# Designing a minibinder against PhoU

The binder covered a largely helical face of PhoU, the phosphate signaling complex protein from Sphingorhabdus sp. One part of this face was crowded with acidic and basic side chains, and the other was mostly hydrophobic. The binder, 64 residues long, lay across it with two helices.

Target sequence: MSTGTRHTISAFDDDMDEIRGLIAEMGARAETAVVAAMKALSDHDIELAASVRAEDKVIDTLETDVERLVVRTIALRAPMADDLRELIAALKMSAVIERIGDYAKNIAKRVPKMEGKIHASAKEQLGRMGEIVVEMIRTAMDAYAKRDIDLARAVTIRDDDVDQLNKDLFVDFVAYVAKNPKNATEVAHLLFTAKNLERIGDHTTTVAQMIYFTETGENLPDA

Starting binder: MSRRDRRDDRDDERDRREDRLEKKLIRYVRKLADVMSNPDSDDEDDIRIIKILLRKIIKVLEEM

The predicted pose of the binder on its target:
């Protein structure tokens, strides 16, 4: 009958599985929030925007649950260096994913402040940017679940596309407001939206970098 | 003060900061639109004002 090291290792694995499940849930909810925020913006759906804002509280609660369980696991299991590194990464990752949810909420907050549907060019450009960002979140969470450093690297490469789209959007929106000065408030909210999408891309890249570091002990080289 | 109360205070500060940045952004974009849509002047002052407004807009976006 073994009650010592083998039991302690099994208990740590159970705790870590629970923490990883919470992080996976946070990632899935953040992805859903971005999809819903962009759809609400595209369709001028005030009710959907309100639901995105309400659902953000669940992500906040999950972050608190991750923090509590990480602290409890450290206190109860006295994990060794590699296991401690994974726990610290989980704690930091949950904070970063909470920020992704917050940026999606900020996008949803724009919807009722606009007078109607956004102009067709903005819908197309922001829609494309949102699709890339959602793909990045999905890939990062898949990398996390599979401990796949190649998927983590792919996320960081994809972020270059988000950065380029953001630069192109800025130029186009400035040109639009010059031709349509009565739409200045709309353009301000569109610039705000584009920046929040860029922030989501940046934070998703940070998640990918944390996955890479946790698995290799090395920082992910810049692309 | 409970852990929930500290988290709510953090969220309130984020919301107030976001509101301030939003108001600045709207103000600068409106000023930019006014300057760019009124081309009855060809002087260097309009070009300088546009450059200043663009820098302010970029700064607000970077603070988000």
């Amino acid at each position: 009958m073994s009650t010592g090291t083998r039991h302690t290792i099994s208990a740590f694995d159970d705790d870590m599985d629970e923490i990883r499940g919470l992080i996976a849930e946070m990632g899935a909810r953040a992805e859903t929030a971005v999809v819903a925020a962009m759809k609400a913006l595209s369709d001028h759906d005030i009710e959907l925007a309100a639901s995105v804002r309400a659902e953000d509280k669940v992500i906040d609660t999950l972050e608190t649950d991750v923090e509590r369980l990480v602290v409890r696991t450290i206190a109860l299991r006295a994990p060794m260096a590699d296991d401690l590194r994974e726990l610290i990464a989980a704690l930091k990752m949950s904070a970063v994913i909470e920020r992704i949810g917050d940026y999606a909420k900020n996008i949803a907050k724009r919807v009722p402040k606009m007078e109607g549907k956004i102009h067709a060019s903005a819908k197309e450009q922001l829609g494309r940017m949102g699709e890339i960002v959602v793909e990045m979140i999905r890939t990062a969470m898949d990398a996390y679940a599979k401990r796949d450093i190649d998927l983590a690297r792919a996320v960081t490469i994809r972020d270059d596309d988000v950065d380029q789209l953001n630069k192109d959007l800025f130029v186009d929106f400035v040109a639009y407001v010059a031709k349509n000065p009565k739409n200045a408030t709309e353009v301000a909210h569109l610039l705000f939206t584009a920046k929040n999408l860029e922030r989501i891309g940046d934070h998703t890249t940070t998640v990918a970098q944390m996955i890479y570091f946790t698995e290799t002990g090395e920082n992910l080289p810049d692309a | 003060m409970s852990r929930r109360d500290r988290r709510d205070d953090r969220d309130d500060e984020r919301d107030r900061r976001e509101d301030r940045l939003e108001k600045k952004l709207i103000r600068y974009v409106r000023k930019l639109a006014d300057v760019m849509s009124n081309p009855d002047s060809d002087d260097e002052d309009d070009i300088r004002i546009i450059k200043i407004l663009l820098r302010k807009i970029i700064k607000v976006l970077e603070e988000m």

All structures and binding effects here were computed, not measured. Each candidate was made from, and compared with, the best design so far, called the reference.

## 1. R14I+R30S

With R14I+R30S, predicted affinity fell. In the reference, binder Arg14 formed a salt bridge with target Glu98 and lay against Arg99 despite their like charges. Binder Arg30 touched target Ala184 and hydrogen-bonded to Thr185. Isoleucine cannot form a salt bridge and serine has little reach, so either edit may have mattered. The candidate could not be placed reliably on the target and was dropped.

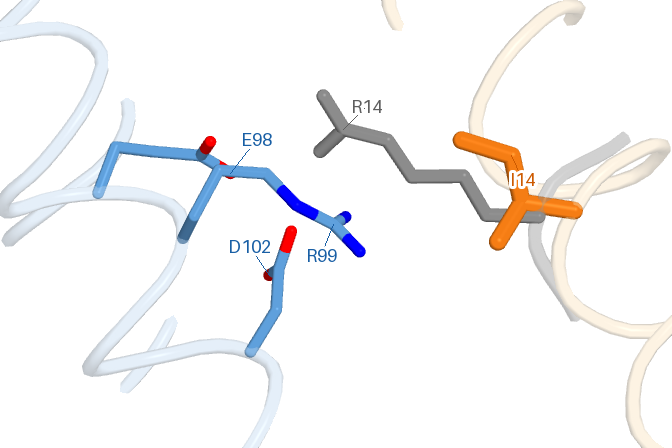
R14I near target Glu98, Arg99 and Asp102, with the old side chain in gray, the new one in orange and target residues in blue. Only one of the repeated predictions is pictured each time, with dashes for its possible hydrogen bonds; the description keeps to bonds found in a majority of the models.

## 2. R7Y

The R7Y candidate probably bound about as strongly as the reference. Binder Arg7 had rested against target Asp60 and paired with its charge. Tyrosine instead touched target Thr64 and hydrogen-bonded to Glu67, apparently an even trade. The reference kept its arginine.

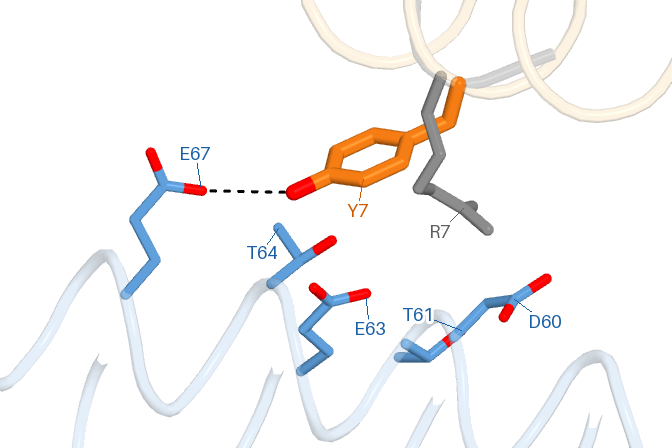
R7Y with target Asp60, Glu63, Thr64 and Glu67.

## 3. R14K+E18D

For R14K+E18D, modelled affinity was lower than the reference's. Both edits preserved charge but shortened a side chain. Binder Arg14 had reached target Glu98, while binder Glu18 had paired with Lys109 and Arg110 and touched Phe192. Lost reach is a possible explanation, but no dependable binding arrangement emerged and the two effects could not be separated. Neither edit was kept.

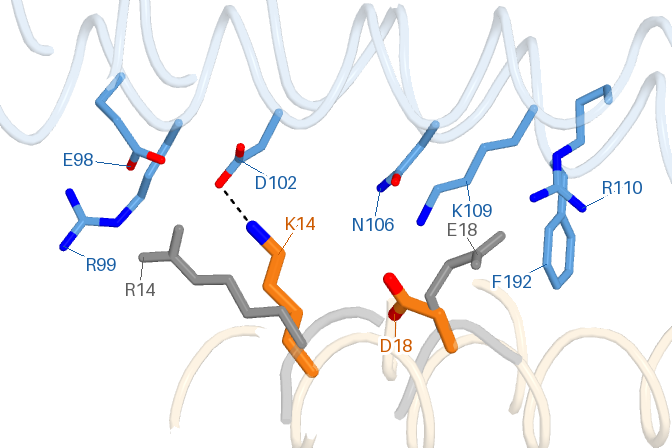
R14K and E18D among target Glu98, Arg99, Lys109, Arg110 and Phe192.

## 4. D11K+M36F

D11K+M36F was predicted to favor binding. Binder Asp11 had sat close to two other acids, target Asp60 and Glu98. Lysine formed salt bridges with both and lay along Asp60, plausibly turning repulsion into attraction. In the hydrophobic region, binder Met36 had touched target Val174 and Ala178, whereas phenylalanine touched Val177 and Ala178.

Elsewhere, binder Arg7 and Arg14 gained salt bridges to target Glu67 and Asp102, respectively. Binder Arg10 lost its bridge to Glu63, and Arg7 and Arg30 no longer rested on Asp60 and Ala184. The gain belonged to the pair of edits, and both entered the new reference.

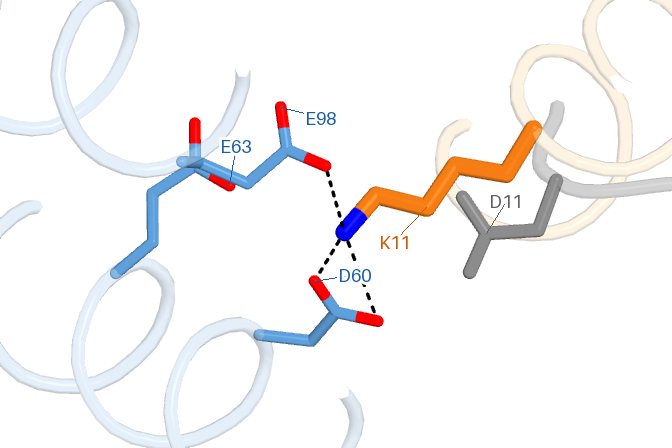
D11K beside target Asp60, Glu63 and Glu98.

## 5. E22A

The E22A candidate's computed affinity was maintained. Binder Glu22 had formed salt bridges with target Arg110 and Lys113 and touched Lys113, His189 and Phe192. Alanine retained only the Phe192 contact. Those bridges may have been worth little, as is common for ion pairs that compete with water. The reference stayed as it was.

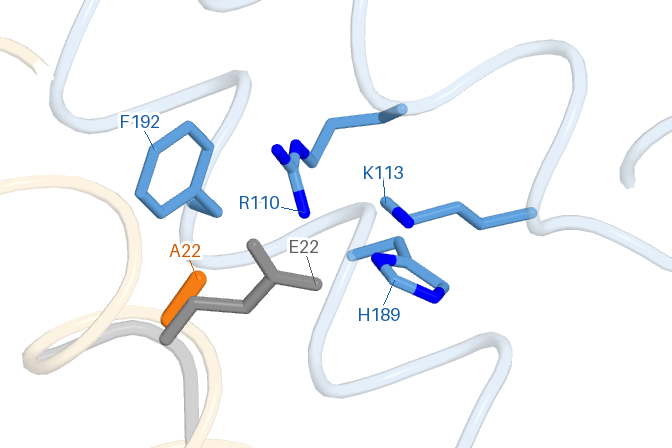
E22A with target Arg110, Lys113, His189 and Phe192.

## 6. A33W+L54R

With A33W+L54R, predicted affinity dropped sharply. Binder Ala33 had fitted against target Pro181, and Leu54, on the binder's second helix, had covered Phe170 and Val174. Tryptophan may have been too bulky for the first site, and arginine would have brought a charge onto a hydrophobic patch at the second. With no trustworthy model of the complex, both explanations remained tentative. The candidate was discarded.

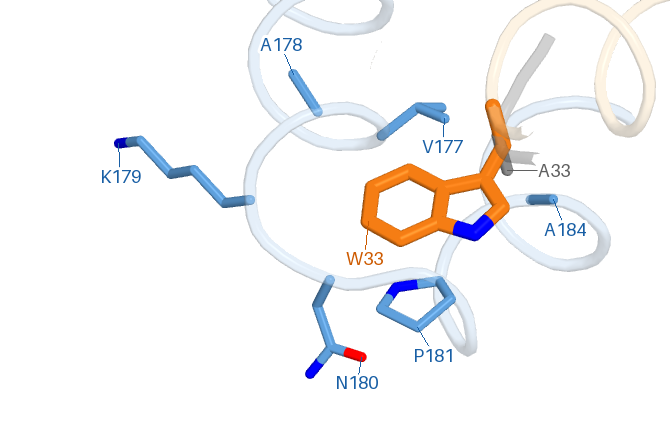
A33W near target Val177, Ala178, Pro181 and Ala184.

## 7. R14E

The R14E candidate probably bound less strongly. Binder Arg14 by now bridged both Glu98 and Asp102 of the target, and glutamate would be expected to repel them, although the candidate's placement was too uncertain to show this. This single edit suggested that the two acids mattered more than nearby Arg99, and it agreed with the earlier losses in candidates that replaced Arg14. Arginine stayed.

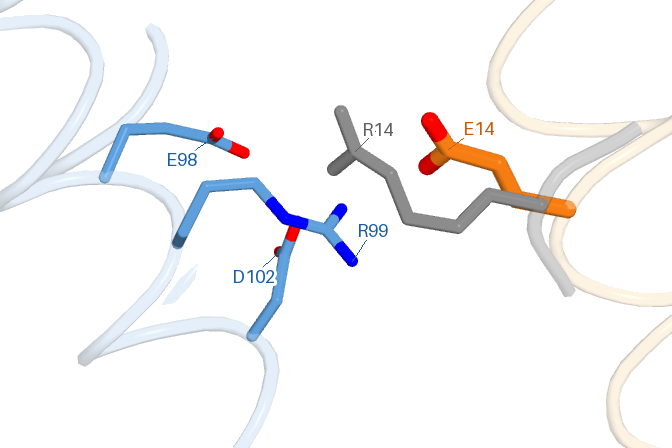
R14E facing target Glu98, Arg99 and Asp102.

## 8. M64I

For M64I, modelled affinity was higher than the reference's. Met64, the binder's last residue, had lain beyond the second helix against target Phe192 and Lys195, with a backbone hydrogen bond to Arg199. Isoleucine kept the first two contacts and lost the hydrogen bond, so the contacts did not explain the gain. A less flexible hydrophobic side chain may have settled there more easily. The edit was carried forward.

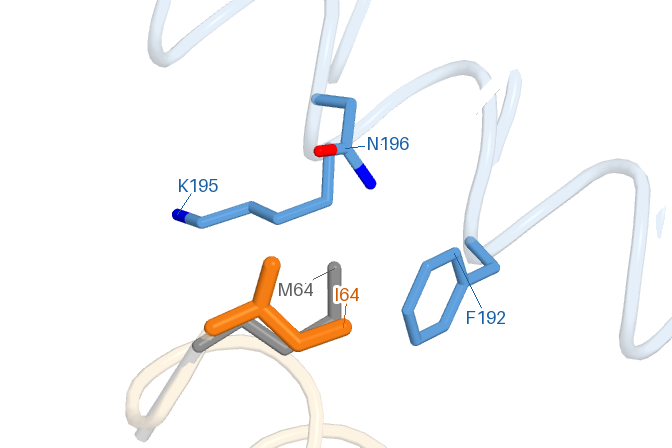
M64I beside target Phe192, Lys195 and Asn196.

## 9. A33V

A33V was predicted to be unfavorable for binding. Valine kept the contact that binder Ala33 had made with target Pro181 and added one with Val177. However, binder Val29 lost touch with target Val187, and binder Phe36 with Val177. The extra bulk seemed to disturb its neighbors, which would also fit the result for the candidate carrying tryptophan here. Alanine was retained.

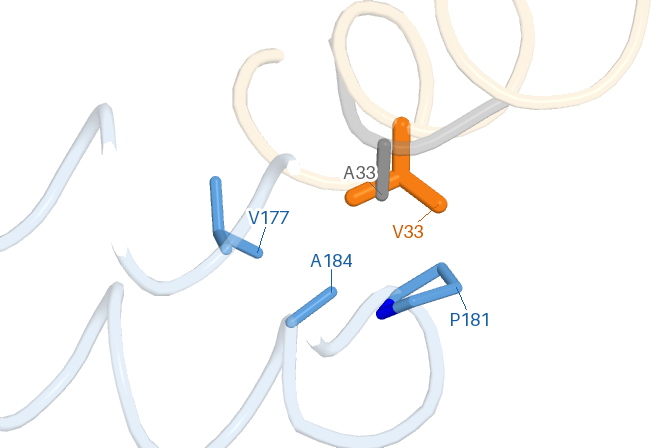
A33V among target Val177, Pro181 and Ala184.

## 10. E62D

The E62D candidate's computed affinity increased. In the reference, binder Glu62 made only a backbone hydrogen bond to target Arg199, having lost the salt bridge to Lys195 seen in the starting design. Aspartate kept the hydrogen bond and restored the bridge, perhaps because its shorter side chain held the charge in a better position. This candidate became the reference.

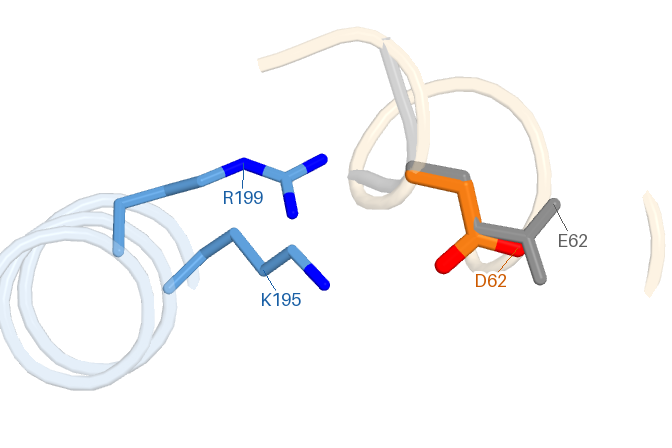
E62D with target Lys195 and Arg199.

## 11. E18M

With E18M, predicted affinity rose. Binder Glu18 had paired with target Lys109 and Arg110 while touching Phe192. Methionine gave up both salt bridges and kept the contact with the ring. A long nonpolar side chain probably suited that aromatic neighbor better than an acid, which is costly to strip of water. The earlier aspartate had offered neither length nor nonpolar character, though it was never tested alone. Methionine was adopted.

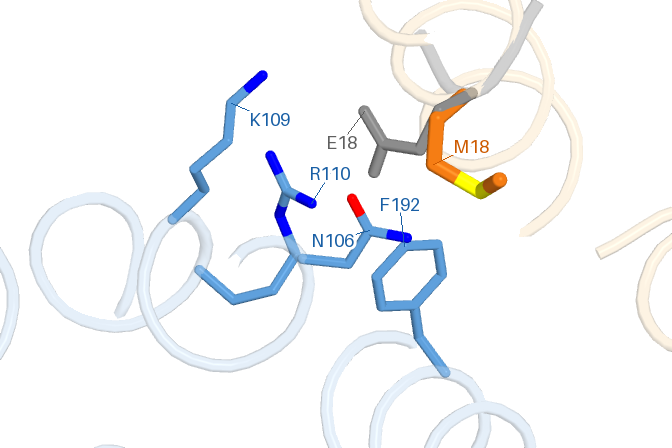
E18M near target Lys109, Arg110 and Phe192.

## 12. R14K+V29R

The R14K+V29R candidate probably bound far less strongly. Binder Val29 had nestled among target Ala184, Val187 and Ala188, where a long, charged arginine would be hard to accommodate. Lysine at binder position 14 might also have spanned target Glu98 and Asp102 less well than arginine's broad charged group. No convincing complex was obtained, and the loss could not be assigned to either edit. Both were dropped.

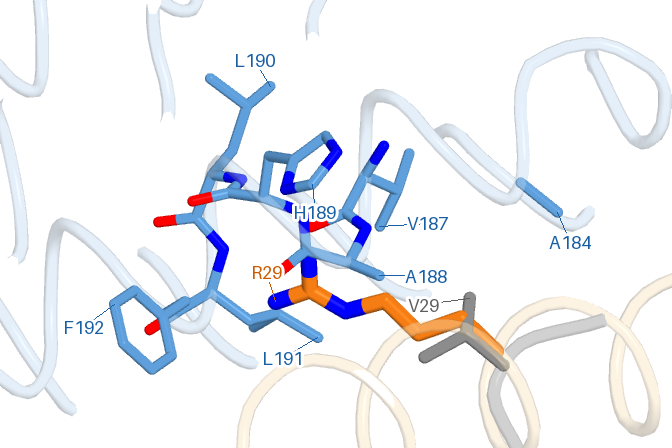
V29R near target Ala184, Val187 and Ala188, with the candidate laid onto the earlier design's pose.

## 13. D12E+F36M

For D12E+F36M, modelled affinity was similar to the reference's. Binder residue 12 had no lasting contact with the target as either acid. Returning binder position 36 to methionine kept the contact with target Ala178 and lost Val177, while binder Arg30 regained Ala184. This hinted that D11K had supplied much of the gain in candidate 4, although it was never tested alone. The reference was unchanged.

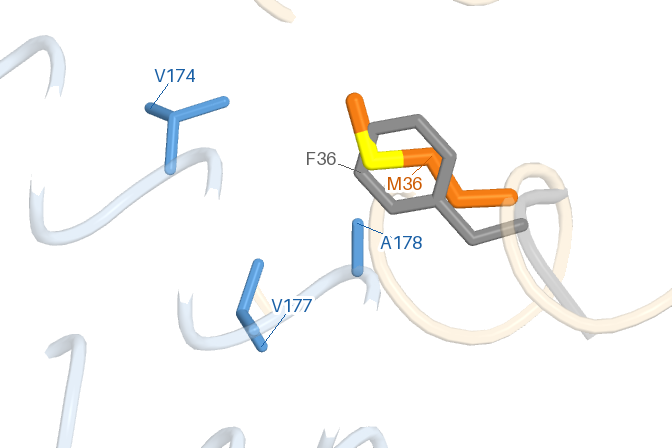
F36M with target Val174, Val177 and Ala178.

## 14. F36W

F36W was predicted to weaken binding. Tryptophan touched target Val177 and Ala178 just as binder Phe36 had, so the contacts gave no clear reason. Since methionine and phenylalanine both seemed acceptable, the larger ring system may have exceeded what this shallow site could use. Phenylalanine remained.

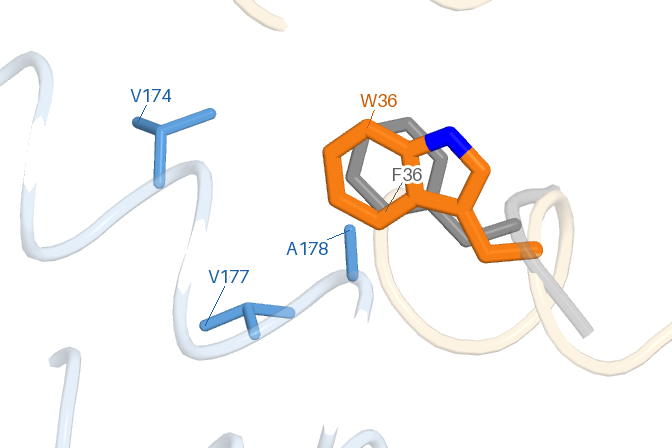
F36W with target Val174, Val177 and Ala178.

## 15. D15N+I47K

The D15N+I47K candidate's computed affinity increased. Binder Asp15 had formed a salt bridge with target Lys105 but also sat near the like charge of Asp102. Neutral asparagine hydrogen-bonded to Lys105 and plausibly relieved that repulsion. Residue 47, on the binder's second helix, made no persistent target contact before or after, though an indirect effect could not be excluded. Both edits were kept.

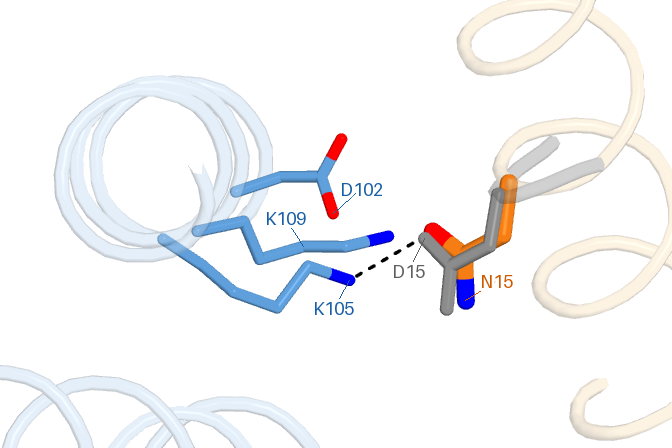
D15N among target Asp102, Lys105 and Lys109.

## The resulting design

Candidate 15 was the best overall and carried D11K+D15N+E18M+M36F+I47K+E62D+M64I. Its predicted binding was far better than the starting design's, and its interface was modelled with confidence.

Final binder: MSRRDRRDDRKDERNRRMDRLEKKLIRYVRKLADVFSNPDSDDEDDKRIIKILLRKIIKVLDEI

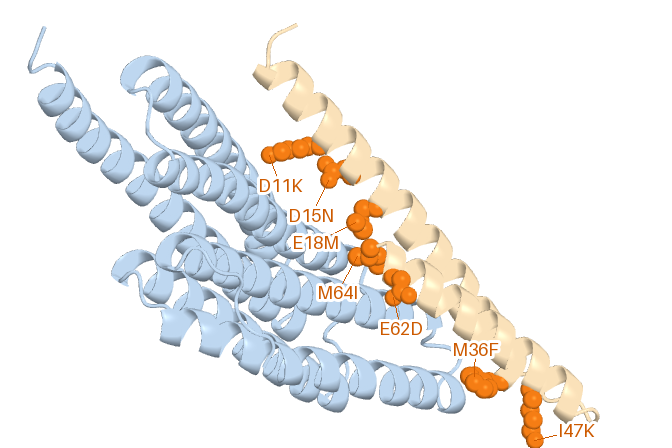
The whole final complex, with the target in pale blue, the binder in pale orange and side chains that differ from the start as orange spheres.

## What this target wants from a binder

The predictions favored positive charge opposite the target's acids: binder Lys11 against Asp60, Glu63 and Glu98, and binder Arg14 against Glu98 and Asp102. Binder position 7 accepted arginine or tyrosine. Neutral Asn15 appeared to suit the mixed charges of target Asp102 and Lys105, and the short acid Asp62 suited target Lys195.

Around target Phe192, the predictions favored nonpolar side chains, with binder Met18 and Ile64 joining Leu25. Binder Leu54, Ile57, Ile58 and Leu61 covered target Phe170, although none was varied alone. The patch from target Val177 to Ala188 seemed to need a close fit: compact Val29, small Ala33, and phenylalanine or methionine at binder position 36.

The modelled results argued against acids at binder positions 11 and 14, added bulk at 33 and tryptophan at 36. Less certainly, they argued against arginine at the hydrophobic positions 29 and 54. Salt bridges were not all worth preserving, since those from binder positions 18 and 22 to the target's basic residues could be given up with no predicted loss.